Editing a minibinder against a Roadblock/LAMTOR2 domain-containing protein

Target sequence: MPRGRKRRVKTMNVKKLTNATKILKEDLGEALIATDIWATQDGQSIVGINTQPQACALFNRITNYLAEALKASGFPELGRYYFIDLAENHMVVIIPLGTYQWGILLDTTKMQLGLLLNVVLPNALTAFTEAAAE

Starting binder sequence: MSAEELKKKLLKKYNKKLDKVFEKHPKKGGKEKFKEALEGVLDYAARQPTNPEEFEEEAEEEFEQFIKIVRRYLKRQ

Predicted structure:
Amino acid sequence: MPRGRKRRVKTMNVKKLTNATKILKEDLGEALIATDIWATQDGQSIVGINTQPQACALFNRITNYLAEALKASGFPELGRYYFIDLAENHMVVIIPLGTYQWGILLDTTKMQLGLLLNVVLPNALTAFTEAAAE
Amino acid sequence: MSAEELKKKLLKKYNKKLDKVFEKHPKKGGKEKFKEALEGVLDYAARQPTNPEEFEEEAEEEFEQFIKIVRRYLKRQ
């Protein structure tokens, strides 16, 4: 048996995560300003398009703070995603999935919210969940 | 006609097109999830305070983008 054999799961996860961001870009087109998938432990980007390292660290902390505050207050836990409406027609969507988080920065003038909520985000969540489980 | 009646008419039309697109890929799953997604798109559009003509135009634009997403999904391995 070869020594130090690596489990294929880690390599497959990176490829699946990369493919998921590629599909997201295809489906959002010009509405996608930036996206990153990062590790929850340290906020470090694993894959992305127009990667924003400082935003990854920021929103990783915000997600963790939100999760802790909800739990401490006895509120329901974070669901599938949360949204932050920002100035200048920007919006951030965060998909927190345990050991990974997926952040998406959007130009709201170039995106229909119905397609985002009913098609793009559900498809992204499915792809993310599948990639993260491997 | 009312927004709700128009929504039902459009959904029937669009589901027929979605069925035909999936027929070209008989081994590919996911049609039921896309049908649910399409209904959600039209439900969301129908909630806007618009006249029937504006609703139909918006729905058609959204369906054009929706079906592009479906076609890309079907072509992926």
């Amino acid at each position: 048996m070869p020594r130090g054999r690596k489990r294929r799961v880690k390599t497959m996860n990176v490829k699946k995560l990369t493919n998921a961001t590629k599909i997201l870009k295809e489906d959002l087109g010009e509405a996608l300003i930036a996206t990153d998938i990062w590790a929850t432990q340290d906020g470090q980007s694993i894959v992305g398009i127009n990667t924003q390292p400082q935003a990854c660290a920021l929103f990783n902390r915000i997600t963790n703070y939100l999760a802790e505050a909800l739990k401490a207050s006895g509120f329901p836990e974070l669901g599938r995603y949360y949204f932050i409406d920002l100035a200048e027609n920007h919006m951030v969507v965060i998909i927190p999935l345990g050991t990974y988080q997926w952040g998406i920065l959007l130009d709201t003038t170039k995106m229909q919210l119905g397609l985002l909520l009913n098609v793009v985000l559900p498809n992204a969540l499915t792809a993310f969940t599948e990639a993260a489980a491997e | 006609m009312s927004a709700e009646e128009l929504k039902k008419k459009l959904l029937k039309k669009y589901n027929k097109k979605l069925d035909k697109v999936f027929e070209k890929h008989p081994k590919k799953g996911g049609k039921e999830k896309f049908k649910e997604a399409l209904e959600g798109v039209l439900d969301y559009a129908a909630r806007q305070p618009t006249n029937p003509e504006e609703f139909e135009e918006e729905a058609e634009e959204e369906f054009e983008q929706f079906i592009k997403i479906v076609r890309r999904y079907l072509k992926r391995q």

All structures and binding effects described here were computed, and none was measured.

Design 1. Binder phenylalanine 34, in helix 2, was changed to histidine. The phenylalanine had only grazed the target's Asn123. The edit was predicted to be neutral, and the starting design remained the baseline. His34 made no lasting contact with the target, and giving up so faint a touch apparently cost little.

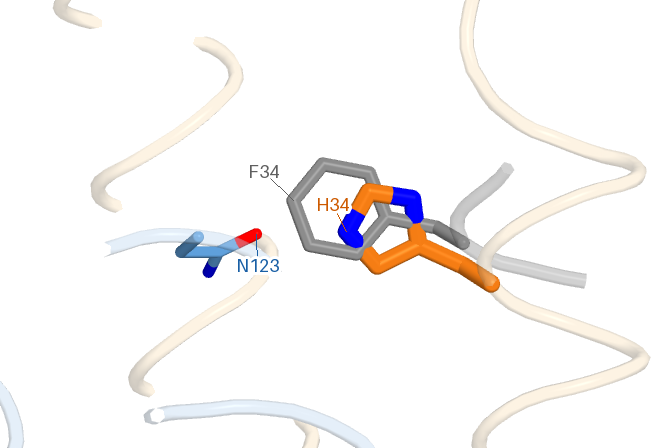
Phenylalanine 34 to histidine beside target Asn123, with the old side chain in gray, the new one in orange and the target in blue. Here and below, any dashes link polar atoms that lie close in one sampled model; the text counts only contacts that most of the models share.

Design 2. Four edits were made in binder helix 2: phenylalanine 34 to tyrosine, alanine 37 to glycine, aspartate 43 to leucine and alanine 45 to isoleucine. Phe34 had brushed target Asn123 and Ala37 had brushed Asn118 and Val119, while the other two had no steady contact. Predicted binding was stronger, and all four edits entered the baseline. Tyr34 packed against target Val119 and hydrogen-bonded to Asn123, which also gained a hydrogen bond from binder Lys33. Gly37 kept the light touch of the alanine, and Leu43 and Ile45 did not engage the target. Tyrosine offers a ring for a nonpolar neighbor and a hydroxyl for an amide, which may explain the gain, although its share could not be separated from the others.

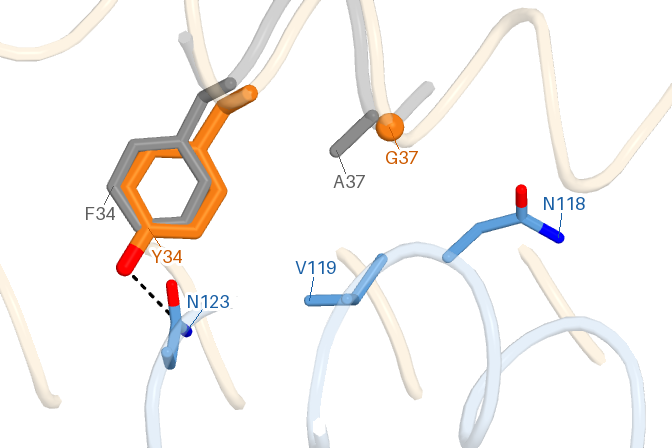
Phenylalanine 34 to tyrosine and alanine 37 to glycine, with target Asn118, Val119 and Asn123.

Design 3. In binder helix 3, glutamate 62, which lay against target Gln112, became phenylalanine. The design was far inferior by the score and was dropped. Phe62 packed on both Gln112 and Leu115, but binder Phe66 lost its contact with Leu115 and Tyr34 lost its contact with Val119. The bulky ring probably disturbed the fit of the neighboring aromatic side chains.

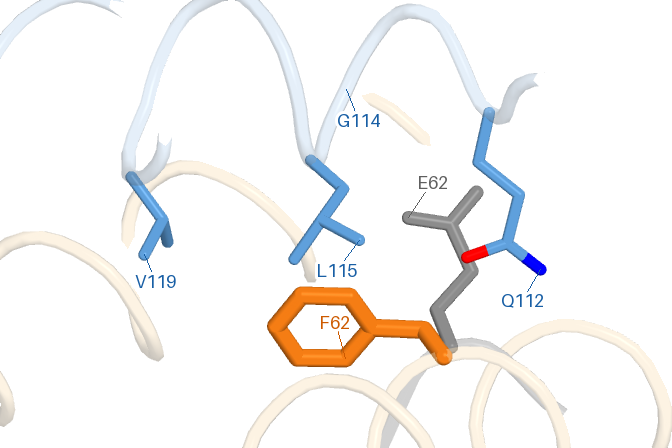
Glutamate 62 to phenylalanine, with target Gln112, Gly114, Leu115 and Val119.

Design 4. The same binder position was edited from glutamate 62 to threonine, again replacing a side chain that packed on target Gln112. This design was predicted to bind more tightly and became the baseline. Thr62 hydrogen-bonded to Gln112 and packed against both Gln112 and Leu115. A short side chain with a hydroxyl and a methyl group seemed to suit this meeting of polar and nonpolar surface, reaching Leu115 without displacing Phe66.

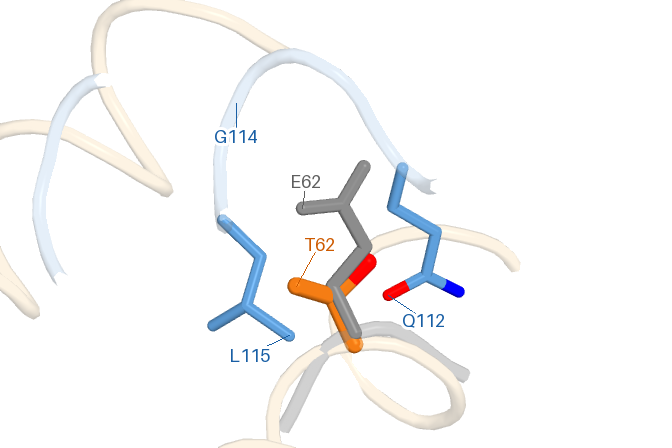
Glutamate 62 to threonine, with target Gln112, Gly114 and Leu115.

Design 5. Binder glycine 40 was changed to glutamine, glutamate 61 to arginine and isoleucine 69 to leucine. Gly40, in helix 2, had made a backbone hydrogen bond to target Asn118. In helix 3, Glu61 had grazed Gln112, and Ile69 had packed on Asp27, Leu115 and Val119. Together the edits were predicted to be strongly deleterious, so the baseline stood. Gln40 rested on Asn118 without the hydrogen bond, Arg61 had no steady partner, and Leu69 kept Asp27 and Val119 but missed Leu115. Binder Val41 shifted from Leu115 to Gly114, while Gln65 reached Leu115 and Tyr73 reached Asn123. The Tyr34 contact with Val119 and the Thr62 hydrogen bond were lost. A side chain at position 40 may have hindered the close approach of helix 2, though the altered branching at 69 could also have contributed.

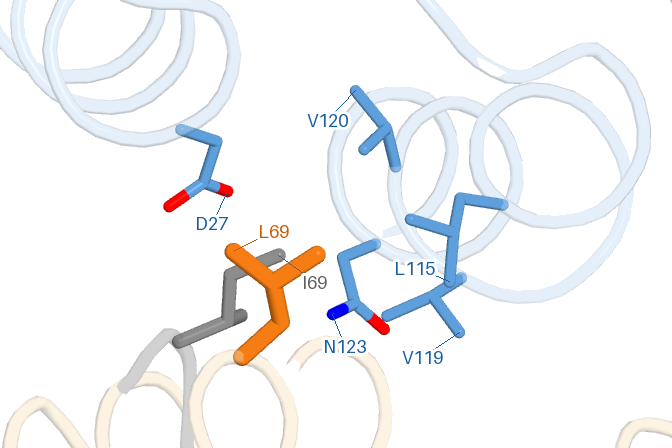
Isoleucine 69 to leucine, with target Asp27, Leu115, Val119, Val120 and Asn123.

Design 6. The binder edits were lysine 33 to asparagine, phenylalanine 66 to glutamine and arginine 72 to alanine. Lys33 had lightly touched target Thr126, and Phe66 had covered Leu115 and Val119. Arg72, in helix 3, had packed on Glu26, hydrogen-bonded to its backbone and formed a salt bridge with Asp27. Predicted binding was much weaker, and none of the edits was kept. Asn33 had no stable contact, Gln66 retained only Val119, Ala72 merely packed on Glu26, and Thr62 lost its hydrogen bond. Replacing an aromatic ring with a polar amide over a hydrophobic patch was a plausible cause, but it was not tested alone.

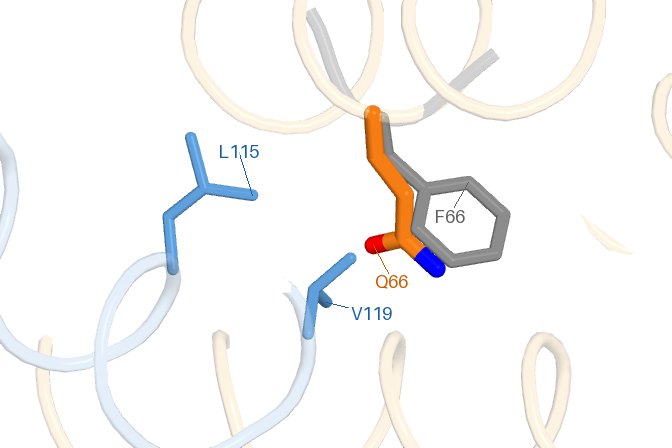
Phenylalanine 66 to glutamine, with target Leu115 and Val119.

Design 7. Binder threonine 62 was changed to arginine. The threonine had hydrogen-bonded to target Gln112 and packed on Gln112 and Leu115. The result was inferior by the score, and Thr62 stayed. Arg62 kept only the packing on Gln112, and binder Phe66 came off Leu115, although Gln65 gained a contact there. As with phenylalanine, a large side chain at 62 appeared to interfere with Phe66.

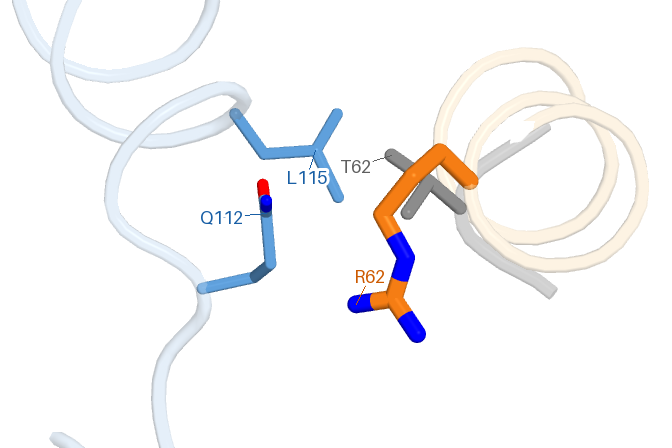
Threonine 62 to arginine, with target Gln112 and Leu115.

Design 8. Three edits fell in binder helix 3: glutamate 61 to tryptophan, threonine 62 to asparagine and isoleucine 69 to lysine. Glu61 had skimmed target Gln112, Thr62 had engaged Gln112 and Leu115, and Ile69 had lain on Asp27, Leu115 and Val119. The design was predicted to bind more weakly and was set aside. Trp61 packed on Gln112, but Asn62 hardly reached either former partner. Lys69 traded the isoleucine's packing for contact with Val120 and a hydrogen bond to the Asp27 backbone. Binder Gln65 gained Leu115, while Tyr34 left Val119 and Arg72 lost its salt bridge. The new contacts probably failed to make up for the thinner nonpolar cover on Leu115 and Val119.

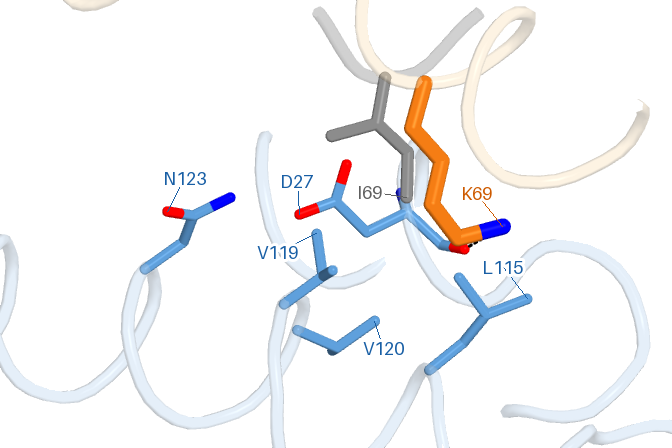
Isoleucine 69 to lysine, with target Asp27, Leu115, Val119, Val120 and Asn123.

Design 9. Binder serine 2 was changed to threonine, alanine 3 to leucine, lysine 20 to glutamate and lysine 27 to alanine. These residues, in helix 1 and the loops flanking it, had no steady contact with the target. By the score the design was far inferior, leaving the baseline unchanged. The new residues also stayed clear of the target, yet binder Tyr34 lost both Val119 and Asn123, and Val41 lost Leu115. Gln65 picked up Leu115, and Tyr73 packed on and hydrogen-bonded to Asp27. The contacts did not explain how these distant edits shifted the interface.

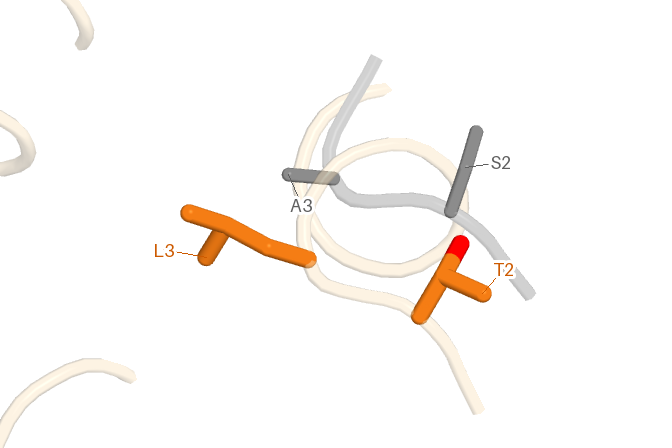
Serine 2 to threonine and alanine 3 to leucine, with no target residue near enough to draw.

Design 10. Binder phenylalanine 22 was changed to tyrosine, threonine 50 to serine and arginine 72 to glycine. Phe22, in helix 1, and Thr50, in a loop, had no lasting target contact, whereas Arg72 had engaged target Glu26 and formed the salt bridge with Asp27. The combination was predicted to be beneficial, and it became the baseline. None of the new residues held a contact with the target. Elsewhere, binder Ile45 packed on Gln112, Gln65 packed on Leu115, and Glu58 hydrogen-bonded to Gln112 as Thr62 stopped doing so. A small reseating around Gln112 may have helped, but no single edit could be credited. The Arg72 salt bridge was dispensable here, which suggested that its loss was not the main problem in design 6.

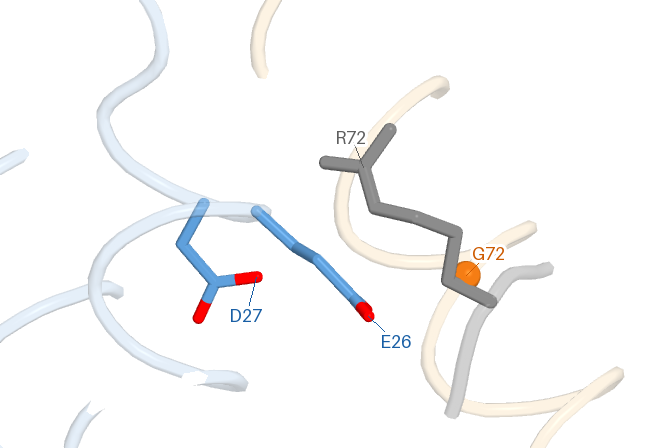
Arginine 72 to glycine, with target Glu26 and Asp27.

Design 11. Glutamine 65 in binder helix 3, which packed on target Leu115, became tryptophan. Predicted binding was far weaker, and the edit was discarded. Trp65 packed on Leu28 and Leu115 and hydrogen-bonded to the Asp27 backbone, and binder Tyr44 gained Leu117. However, both Ile45 and Glu58 lost their hold on Gln112. Accommodating the large indole may have moved the binder away from that loop residue.

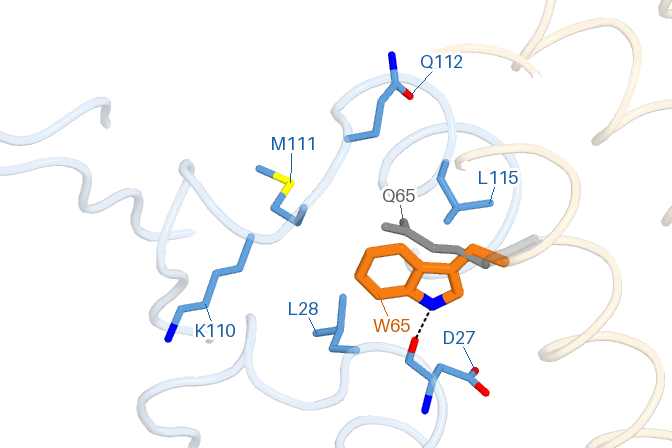
Glutamine 65 to tryptophan, with target Asp27, Leu28, Lys110, Met111, Gln112 and Leu115.

Design 12. The binder edits were glycine 37 to aspartate, tyrosine 44 to phenylalanine, glutamine 65 to methionine and phenylalanine 66 to tryptophan. In helix 2, Gly37 had grazed target Asn118 and Val119, and Tyr44 had packed along Gln112, Leu113 and Gly114. Gln65 and Phe66 had shared Leu115, with Phe66 also on Val119. The set was predicted to be severely deleterious and was not carried forward. The binder could not be placed reliably on the target, so no new contacts could be assigned. A charge beside Val119 or a larger ring at 66 could have spoiled the fit, but the cause remained unresolved.

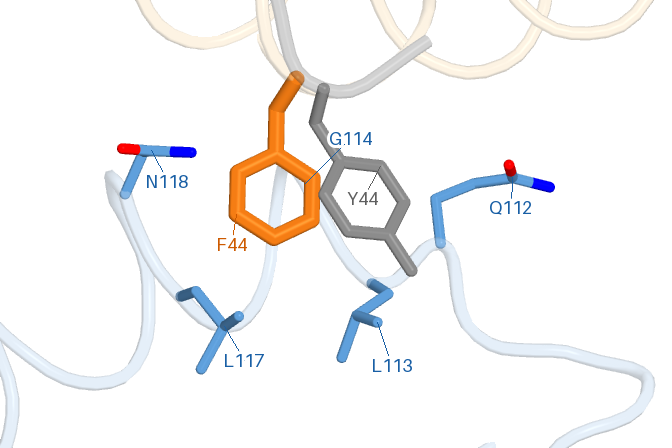
Tyrosine 44 to phenylalanine, with target Gln112, Leu113, Gly114, Leu117 and Asn118.

Design 13. Lysine 17, a binder helix 1 residue with no steady target contact, was changed to arginine. Predicted binding was essentially unchanged, and the baseline was retained. Arg17 also stayed off the target, and keeping the positive charge probably made the swap mild. Binder Ile45 lost its packing on Gln112, suggesting that this contact mattered little by itself.

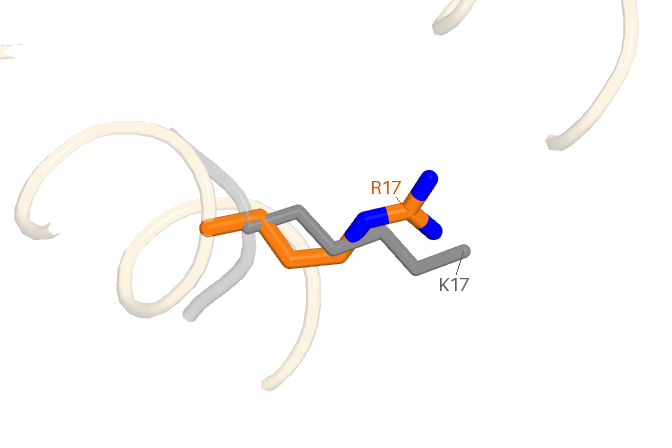
Lysine 17 to arginine, with no target residue within drawing range.

Design 14. Binder histidine 25, in a loop that made no steady target contact at this position, became asparagine. The design was about level with the baseline by the score and did not replace it. Asn25 likewise had no partner on the target, and the site seemed to tolerate either polar side chain.

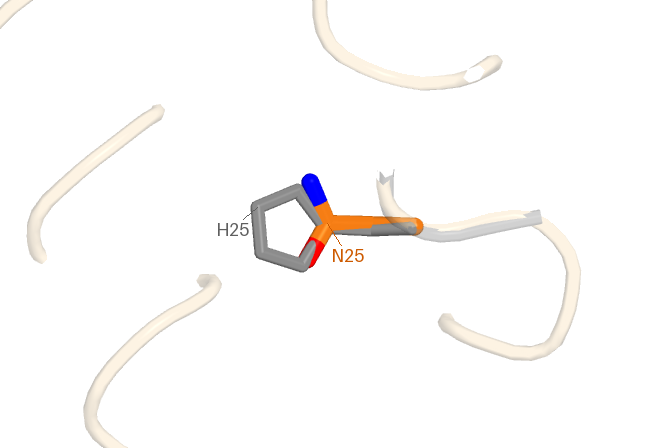
Histidine 25 to asparagine, with no target residue close enough to show.

Design 15. Binder lysine 28 was changed to serine, proline 52 to valine, phenylalanine 55 to methionine and tyrosine 73 to serine. Lys28 sat in a loop and the rest in helix 3, none in regular contact with the target. The edits were predicted to be neutral overall and were not adopted. The replacements made no target contacts either, consistent with an undisturbed binding face.

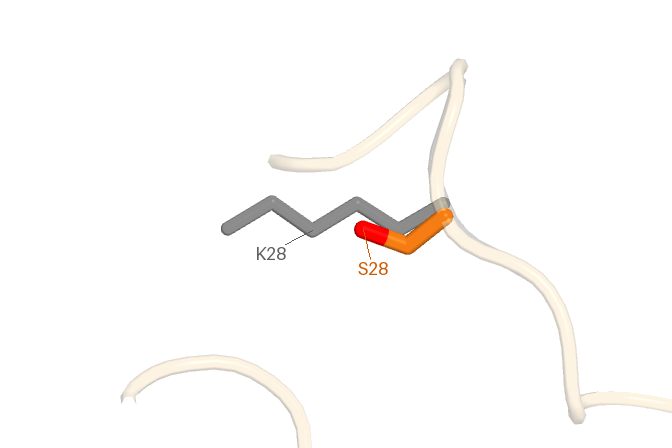
Lysine 28 to serine, with no target residue nearby to draw.

Design 16. Binder lysine 28 was changed to serine, lysine 35 to leucine and phenylalanine 66 to leucine. Neither lysine had a steady target contact, while Phe66 had packed on Leu115 and Val119. The design was predicted to bind much more weakly, and the baseline held. Ser28 and Leu35 stayed off the target, and Leu66 touched the same residues as the phenylalanine, so the contacts alone did not explain the drop. Ser28 had been tolerated in design 15, which pointed toward position 35 or 66. Leucine may have filled the space at 66 less completely, though Leu35 in helix 2 could not be excluded.

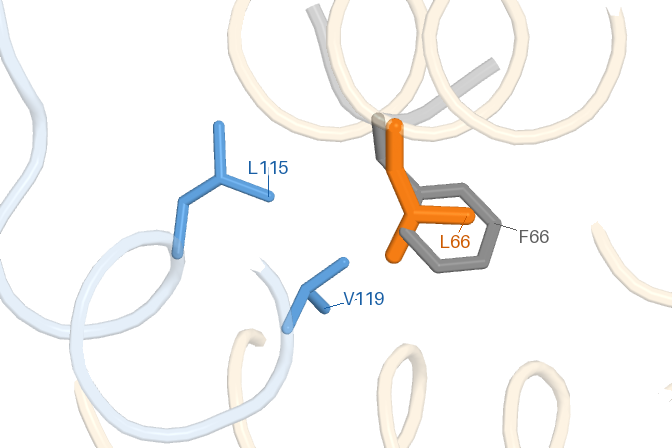
Phenylalanine 66 to leucine, with target Leu115 and Val119.

The best design overall was design 10, which carried the edits of designs 2, 4 and 10. It was far superior to the starting binder by the score, and its interface was predicted with confidence.

Final binder sequence: MSAEELKKKLLKKYNKKLDKVYEKHPKKGGKEKYKEGLEGVLLYIARQPSNPEEFEEEAEETFEQFIKIVRGYLKRQ

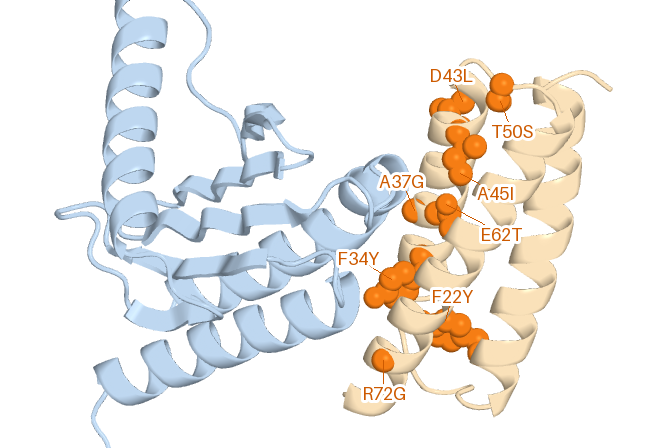
The final complex, with the target in pale blue, the binder in pale orange and the side chains that differ from the start as orange spheres.

For this target, the predictions favored close nonpolar packing on Leu115 and Val119, supplied by binder Tyr34, Val41, Thr62, Phe66 and Ile69, with Gln65 alongside. Phenylalanine at 66 and isoleucine at 69 looked worth preserving, since every design that replaced either scored lower, though always with other edits present. The clearest preference was for compact threonine at 62. Polar partners bordered this core: binder Tyr34 and Lys33 hydrogen-bonded to target Asn123, the Gly40 backbone to Asn118, and Glu58 to Gln112. Binder Tyr44 lay along target Gln112 to Gly114, and Arg76 packed on Ile23 and paired with Glu26, whereas arginine at 72 was not required.

The predictions disfavored phenylalanine or arginine at 62 and tryptophan at 65, even where a larger side chain added contacts. Less certainly, they favored keeping glycine at 40, a small residue at 37, and nonpolar side chains at 66 and 69. Edits away from the interface were often neutral but not reliably so.